# Mutating an antibody Fv against an HMA domain protein

The target is an HMA domain protein: MPKTLSIDEMGCEGCEDIVENALAGVAAVSDVDADHESGTVTVDGDATDDDLLRSVELAGYDAELADA

The starting antibody Fv is: VH: QVQLVQSGAEVKKPGASVKVSCKASGYIFIIYNMNWVRQATGQGLEWMGWINILLDTAGYAQKFQGRVTMTRNTSISTAYMELSSLRSEDTAVYYCARPRPKKPFFSFEYWGQGTTVTVSS VL: QSVLTQPPSVSAAPGQKVTISCSGSSSNIGARYVSWYQQLPGTAPKLLIYDNNKRPSGIPDRFSGSKSGTSATLGITGLQTGDEADYYCGTGDSSEPNTSVFGGGTKLTVL

Predicted starting complex, target first:
Amino acid sequence: MPKTLSIDEMGCEGCEDIVENALAGVAAVSDVDADHESGTVTVDGDATDDDLLRSVELAGYDAELADA
Amino acid sequence: QVQLVQSGAEVKKPGASVKVSCKASGYIFIIYNMNWVRQATGQGLEWMGWINILLDTAGYAQKFQGRVTMTRNTSISTAYMELSSLRSEDTAVYYCARPRPKKPFFSFEYWGQGTTVTVSS
Amino acid sequence: QSVLTQPPSVSAAPGQKVTISCSGSSSNIGARYVSWYQQLPGTAPKLLIYDNNKRPSGIPDRFSGSKSGTSATLGITGLQTGDEADYYCGTGDSSEPNTSVFGGGTKLTVL
Repeated sequence: MPKTLSIDEMGCEGCEDIVENALAGVAAVSDVDADHESGTVTVDGDATDDDLLRSVELAGYDAELADA
Repeated sequence: QVQLVQSGAEVKKPGASVKVSCKASGYIFIIYNMNWVRQATGQGLEWMGWINILLDTAGYAQKFQGRVTMTRNTSISTAYMELSSLRSEDTAVYYCARPRPKKPFFSFEYWGQGTTVTVSS
Repeated sequence: QSVLTQPPSVSAAPGQKVTISCSGSSSNIGARYVSWYQQLPGTAPKLLIYDNNKRPSGIPDRFSGSKSGTSATLGITGLQTGDEADYYCGTGDSSEPNTSVFGGGTKLTVL
């Protein structure tokens, strides 16, 4: 199932590129789609929540899982 | 422009280790993985593994598990591949390669110039 | 033996068309994007096709890629003597995430 991360301060397409590249490098990620207008990024694959959150945080952004 | 510049040729004896460096420039080093691929003379390309630069974690092809270590030094934008317990069949050109942006699959867009490692007794 | 099977060689005259096949399995070509690489003698490989059928900037449209089922094909039209090189397909594997695999390579000779 896809996971969705809510990311603070992702305000532009350049920020989307940085976040998408960081997440694409995580083991077991198969697809990434960031949207700066909603402040979210969708991640497909079997990556762990910790690796996803750490990758975004090390790239310079605050992130949390956006579970409903 | 993206450049990957590798360390120079190495001559080693069986049983030794070799460490090849790959210095990156022209892009944000920490948000791209680095891959290592080798090619013996007259042979095809053989993927060895990858390192996630940001997380400092690596995955290796089964053939090299236990003999290869991939590392990096982010302060100098350099990735490393170390292969131990060398044999004559490890004689090859070793490449670092960076994938395309935004894709989790490894389409290797930029390649280093290659480092020749010769293992001879 | 390479996991991805390519013919060892192909040849054709300048101006003609060739295709190079790459045969894999449901876990690699069937599940992952395919790339193609050109390697001119004595040089590093160069990305020619990515995402099955897309060309990086600077690659002329006489190079094309396609994928069907567990097979991929590189097409080259209007052959030039400078196209004489080794060609490799590459892809991932869904059963071993983040792994990459290359075909055995195809030597193209332009006669």

The site covers two helical stretches of the target, D17 to G25 and D51 to A59, plus the V26 to V29 loop and strand residues S30 and D31. Numbering is sequential along each chain, not by an antibody scheme. All structures and binding changes come from a model's assessment of each predicted interface, not from measurement.

## Heavy-chain F105→R

Heavy-chain F105, in CDR-H3, rests against target S30. With arginine there, predicted binding is much weaker than for the starting design. The model cannot place this mutant reliably, but a flexible, charged side chain is plausibly a poor substitute for a flat packing surface.

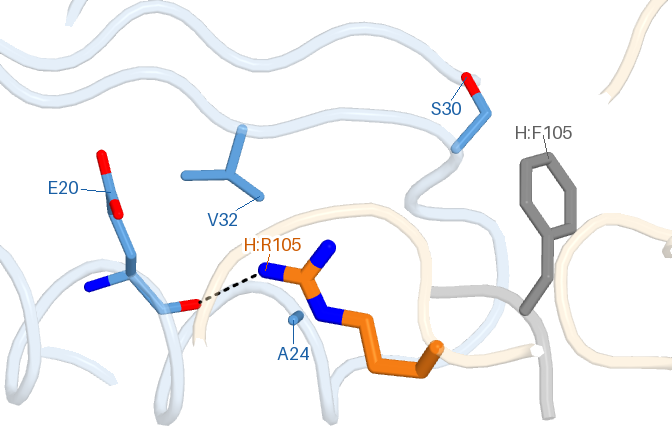
Heavy-chain F105→R, with the old side chain gray, the new one orange, and target E20, A24, S30 and V32 blue. Dashes in these pictures mark polar contacts in a single prediction; a bond that most other predictions lack is treated as absent in the text.

## Light-chain N98→F

In CDR-L3, light-chain N98 touches target A27 and hydrogen-bonds to the A28 backbone. The phenylalanine mutant is predicted to bind far worse. No dependable structure emerges; the ring may give up the hydrogen bond without offering anything in return.

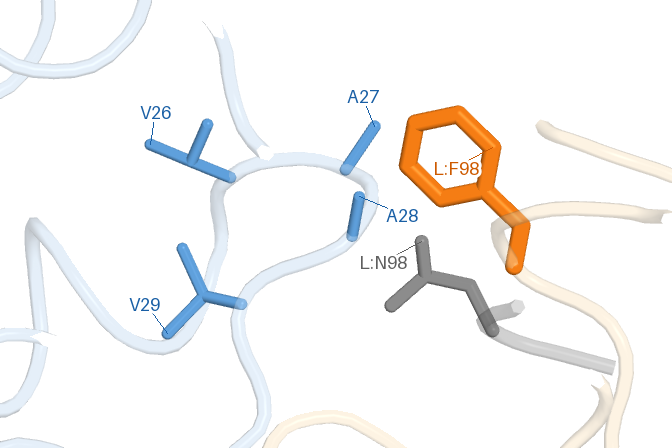
Light-chain N98→F beside target V26, A27, A28 and V29.

## Light-chain Y33→S

Light-chain Y33 sits in CDR-L1 and makes no consistent target contact. Serine is predicted to be tolerated, with essentially no change. It also stays clear of the target, which probably explains the indifference, although heavy-chain P104 picks up target G25. The mutation is not kept.

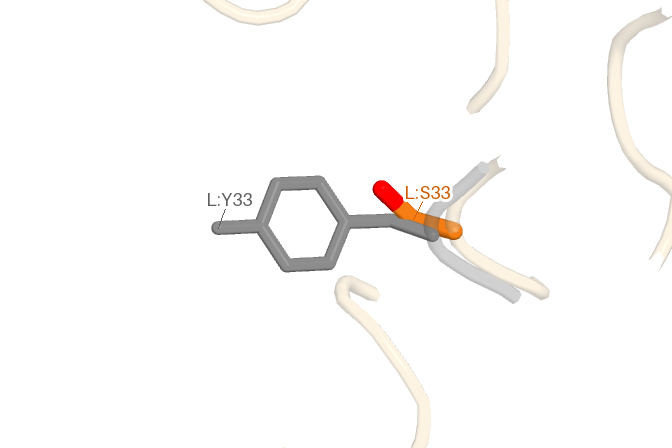
Light-chain Y33→S, with no target residue near enough to draw.

## Heavy-chain I31→N

Heavy-chain I31, in CDR-H1, nestles against target I18, N21 and A22. Predicted affinity decreases sharply with asparagine. The binding geometry becomes uncertain, likely because a polar amide suits this largely nonpolar helix face poorly.

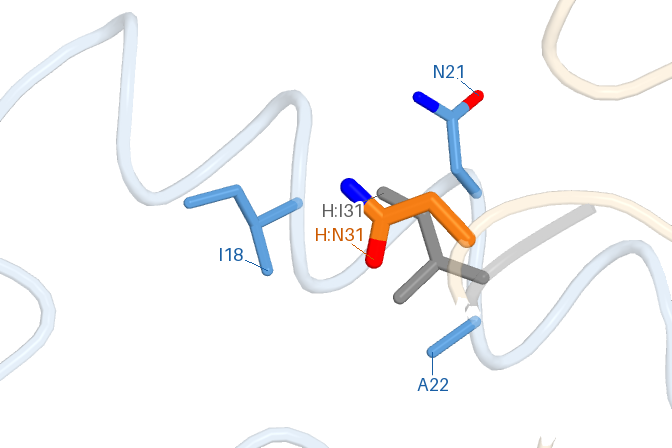
Heavy-chain I31→N, overlaid on the earlier pose, with target I18, N21 and A22.

## Heavy-chain K102→N / light-chain N98→R

Heavy-chain K102, in CDR-H3, forms a salt bridge with target D17, and its backbone hydrogen-bonds to target N21. Light-chain N98 holds target A27 and A28. The double mutant comes out far behind in the prediction and has no trustworthy pose. Losing the charge pair is one possible cause, but the two mutations cannot be separated here.

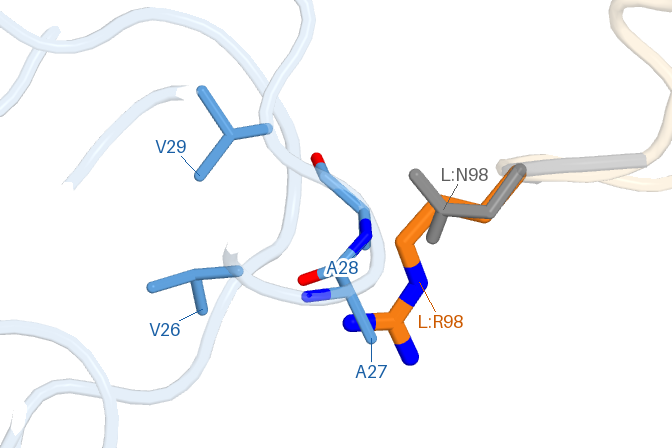
Light-chain N98→R, overlaid on the earlier pose, with target V26 to V29.

## Heavy-chain Y32→L

Heavy-chain Y32, in CDR-H1, both leans on target N21 and hydrogen-bonds to it. Leucine is predicted to bind worse. Its contacts are uncertain, but it has neither the ring nor the hydroxyl, so hydrophobic bulk alone seems insufficient beside this amide.

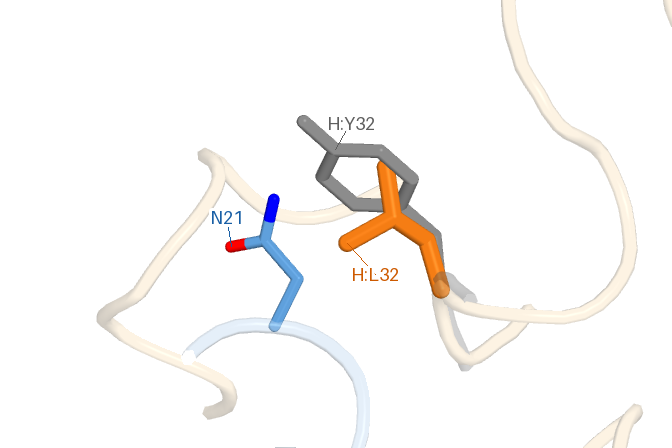
Heavy-chain Y32→L next to target N21.

## Heavy-chain L54→D / F105→L

Heavy-chain L54, in CDR-H2, spans both target helices at A22, S55 and L58, while heavy-chain F105 meets target S30. Together the mutations are predicted to be highly damaging, and the model settles on no clear arrangement. Burying aspartate against nonpolar residues is probably costly, though removing the aromatic ring may also matter.

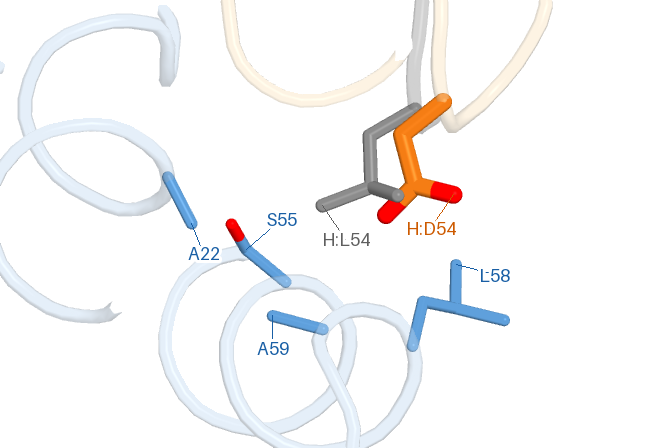
Heavy-chain L54→D, overlaid on the earlier pose, with target A22, S55, L58 and A59.

## Heavy-chain K102→H

This mutant changes only the lysine that pairs with target D17. Predicted binding is much weaker, with no reliable contacts to inspect. Histidine is shorter and mostly uncharged at neutral pH, which suggests that this acidic edge wants a long, positive side chain.

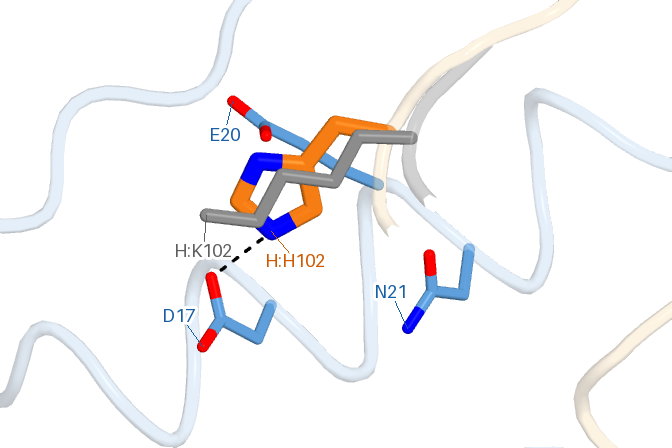
Heavy-chain K102→H near target D17, E20 and N21.

## Heavy-chain P104→T

Heavy-chain P104, in CDR-H3, lies along target V29, S30 and D31. Threonine brings a large drop in predicted affinity and leaves the complex poorly defined. Proline restricts the backbone, so it may shape the loop as well as supplying a compact contact.

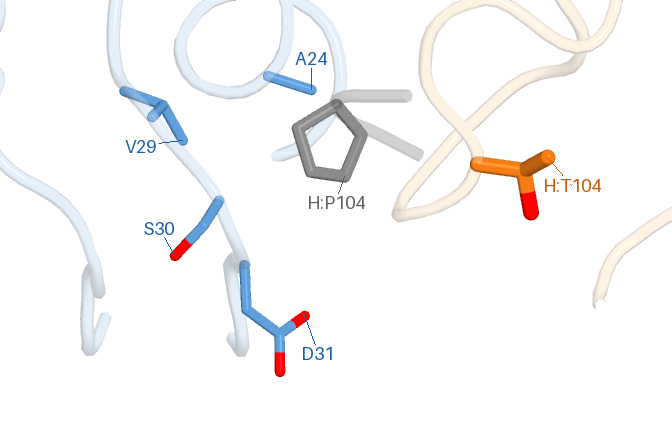
Heavy-chain P104→T, overlaid on the earlier pose, with target A24, V29, S30 and D31.

## Heavy-chain I31→R

Arginine replaces the isoleucine that covers target I18, N21 and A22. The mutant is predicted to bind far worse and cannot be positioned with confidence. Since a small polar residue and a long charged one fare alike, this patch appears to prefer a hydrophobic partner.

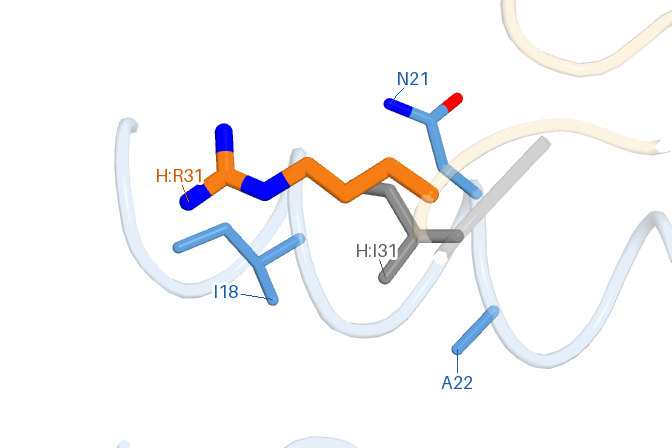
Heavy-chain I31→R, overlaid on the earlier pose, with target I18, N21 and A22.

## Light-chain N98→M

Methionine takes the place of the asparagine that touches target A27 and bonds to the A28 backbone. It comes out far behind in the prediction, without a credible pose. As with phenylalanine, a side chain that cannot donate a hydrogen bond may be a poor match for this loop.

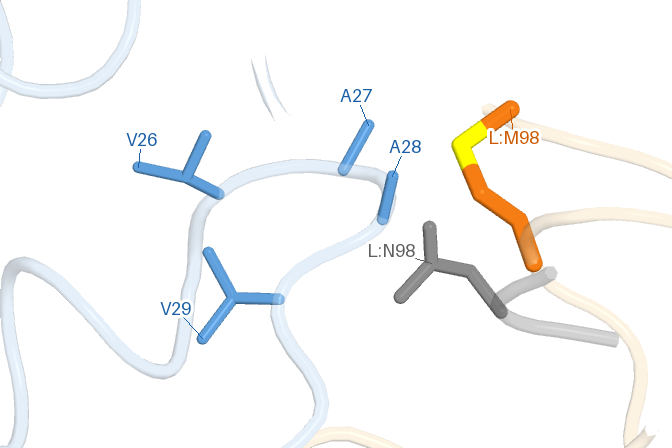
Light-chain N98→M beside target V26 to V29.

## Heavy-chain W50→Y / L54→I

Both positions are in CDR-H2: heavy-chain W50 contacts target A27, and heavy-chain L54 contacts target A22, S55 and L58. Predicted affinity increases, and this mutant becomes the running best.

The smaller tyrosine only grazes target A27. The isoleucine keeps target S55 and L58 and trades A22 for A59, while heavy-chain P104 gains target G25. Isoleucine branches closer to the backbone and may fit that helix better, but neither mutation is tested alone, so the credit belongs to the pair.

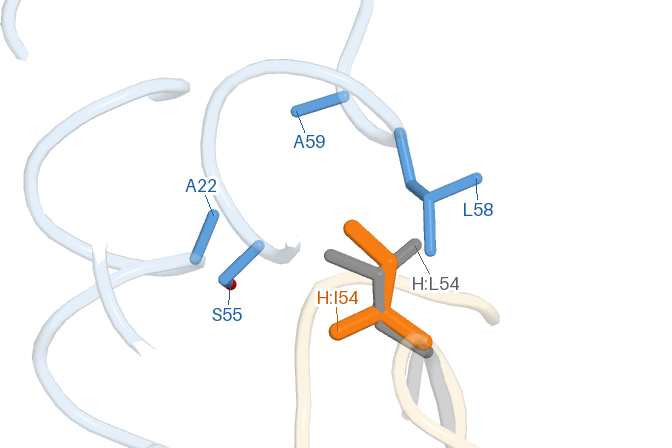
Heavy-chain L54→I with target A22, S55, L58 and A59.

## Heavy-chain F106→P

Heavy-chain F106, in CDR-H3, has no lasting contact with the target. Proline is predicted to be advantageous and joins W50→Y / L54→I in the running best.

The proline makes no steady contact either, but nearby heavy-chain P104 leaves target G25 and engages V29 and S30. The effect therefore looks indirect, perhaps through a stiffer loop that presents its contact residues better.

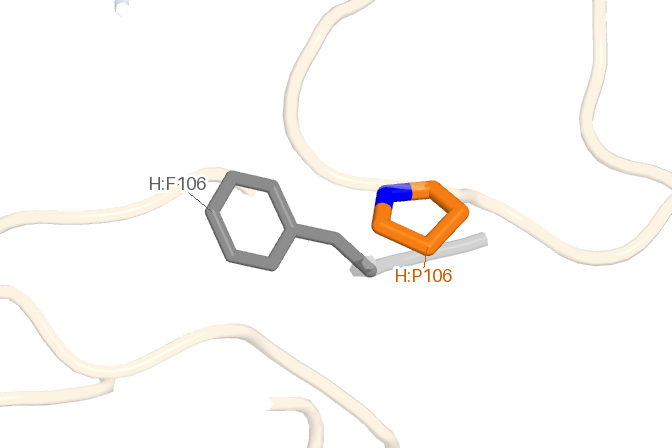
Heavy-chain F106→P, with no target residue near enough to draw.

## Heavy-chain I54→L / P101→E

Heavy-chain I54, against target S55, L58 and A59, reverts to leucine, and heavy-chain P101, which brushes target N21 from CDR-H3, becomes glutamate. Predicted binding is far weaker than for the running best, and the pose is unresolved. Leucine is compatible with the starting interface, so glutamate is the likelier cause, though this is not isolated. It could loosen the loop or repel target D17.

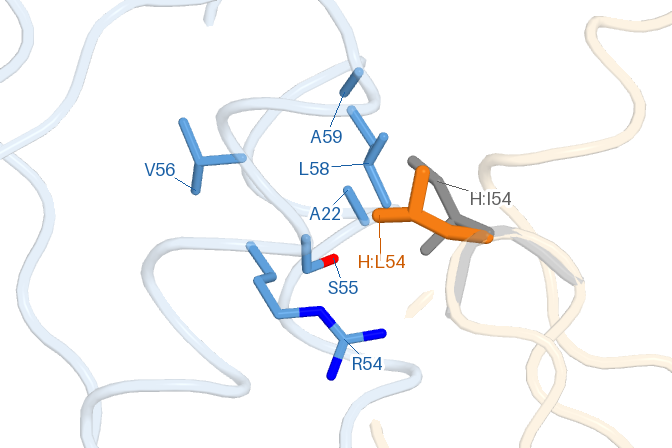
Heavy-chain I54→L, overlaid on the earlier pose, with target residues including A22, S55, L58 and A59.

## Heavy-chain P104→M

In the running best, heavy-chain P104 sits against target A24, V29 and S30. Methionine is predicted to be severely damaging. It keeps target A24 and S30, loses V29 and reaches D31 and V32. Those contacts alone do not explain the drop; as with threonine, losing proline's backbone constraint might.

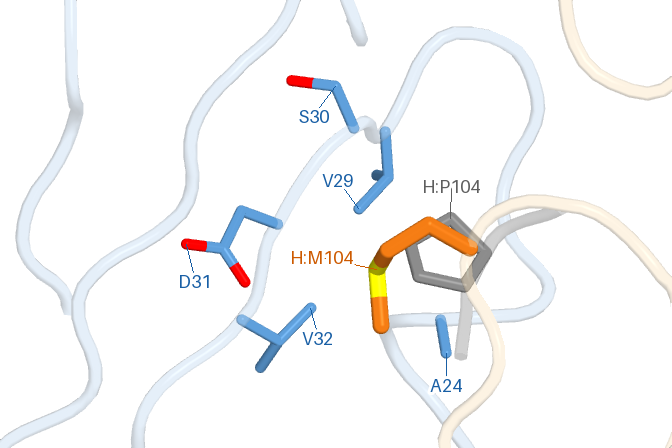
Heavy-chain P104→M with target A24 and V29 to V32.

## Heavy-chain P104→F / light-chain N98→W

Large aromatics replace the proline on target A24, V29 and S30 and the asparagine on target A27 and A28. This mutant is predicted to bind worse. The phenylalanine touches target A24 and G25 but not V29 or S30, and the tryptophan keeps target A27 without the A28 hydrogen bond. Either loss could contribute.

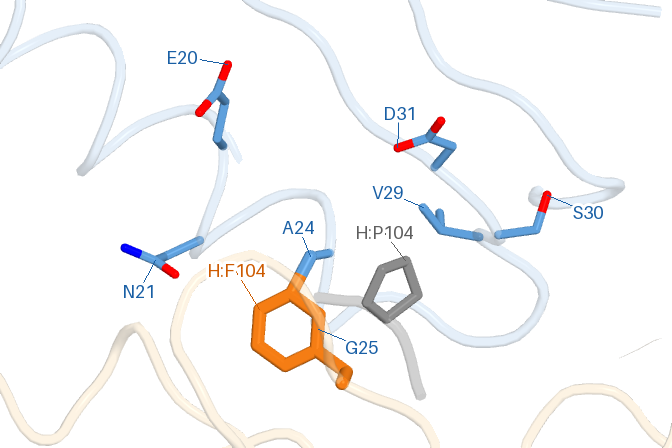
Heavy-chain P104→F with target residues including A24, G25, V29 and S30.

## Heavy-chain P101→L / F105→T

Heavy-chain P101 just reaches target N21, and heavy-chain F105 rests on target S30. Predicted affinity decreases steeply when both change, and no convincing complex results. CDR-H3 loses a rigid residue and an aromatic surface at once, so loop shape, packing or both may suffer.

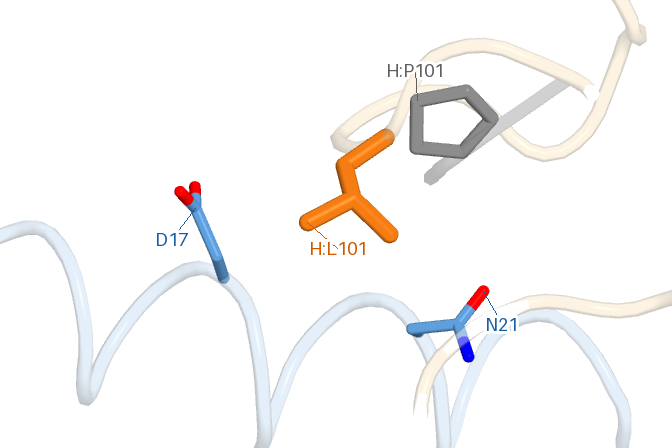
Heavy-chain P101→L near target D17 and N21.

## Light-chain N98→Y

Light-chain N98 still touches target A27 and hydrogen-bonds to the A28 backbone. Tyrosine comes out ahead in the prediction and is kept.

The new ring only skims target G25 and A27. However, neighboring light-chain P97 now presses on target A27 and forms a backbone-to-backbone hydrogen bond with A28. Meanwhile, heavy-chain K102 loses a salt bridge it had acquired with target E20, and heavy-chain P104 loses target A24.

CDR-L3 may be resettling so that its backbone takes over the asparagine's job. The contacts do not show why tyrosine differs so much from phenylalanine. The hydroxyl could matter, but so could the heavy-chain mutations, which the phenylalanine mutant lacks.

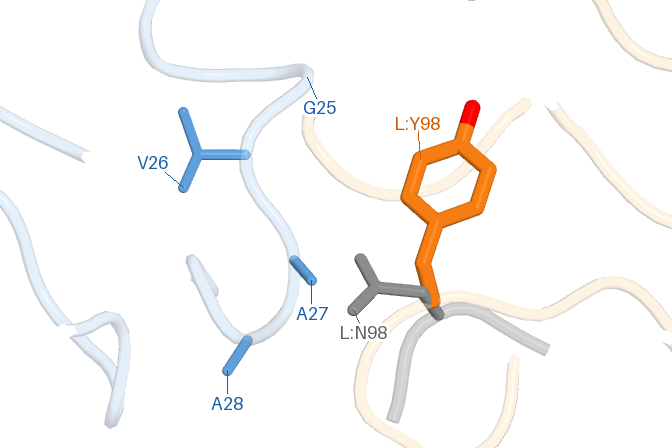
Light-chain N98→Y beside target G25, V26, A27 and A28.

## What this target wants

The overall best carries heavy-chain W50→Y / L54→I / F106→P and light-chain N98→Y. It is predicted to bind far better than the start, with a confidently modelled interface.

Its sequence is: VH: QVQLVQSGAEVKKPGASVKVSCKASGYIFIIYNMNWVRQATGQGLEWMGYINIILDTAGYAQKFQGRVTMTRNTSISTAYMELSSLRSEDTAVYYCARPRPKKPFPSFEYWGQGTTVTVSS VL: QSVLTQPPSVSAAPGQKVTISCSGSSSNIGARYVSWYQQLPGTAPKLLIYDNNKRPSGIPDRFSGSKSGTSATLGITGLQTGDEADYYCGTGDSSEPYTSVFGGGTKLTVL

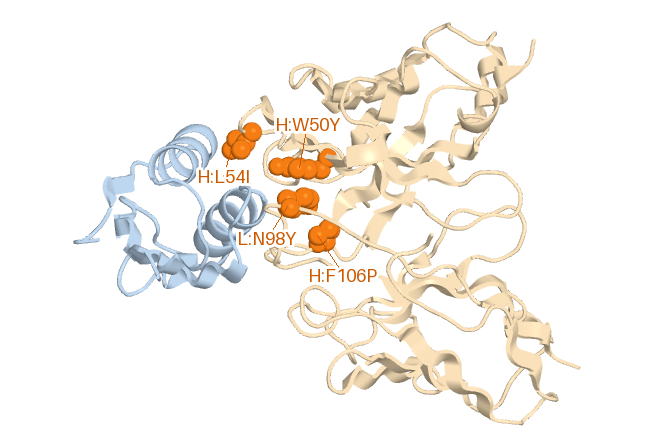
The final complex, with the target pale blue, the binder pale orange and side chains that differ from the start as orange spheres.

The predictions favor an interface carried mainly by the heavy chain, with aliphatic side chains on the helices. Heavy-chain I28 and I31 cover the patch around target I18, heavy-chain I54 meets target S55, L58 and A59, and heavy-chain L55 meets target D51, R54 and S55.

They also favor specific polar partners: heavy-chain Y32 for target N21, and the long, positive heavy-chain K102 for target D17. Heavy-chain N33 and N52 hydrogen-bond to the target G25 backbone, though neither is varied here.

Around target V29 and S30, the preference is for proline at heavy-chain 104 and phenylalanine at 105, backed by proline at 106. At target A28, it is for a hydrogen bond to the backbone, from either light-chain N98 or, alongside Y98, light-chain P97.

The predictions argue against polar or charged residues at heavy-chain 31, removing the charge at 102, replacing the proline at 104, or giving up the aromatics at 32 and 105. Acidic residues at heavy-chain 54 and 101 also look risky, although that evidence comes only from double mutants. At light-chain 98, phenylalanine and methionine are disfavored, at least in the starting background.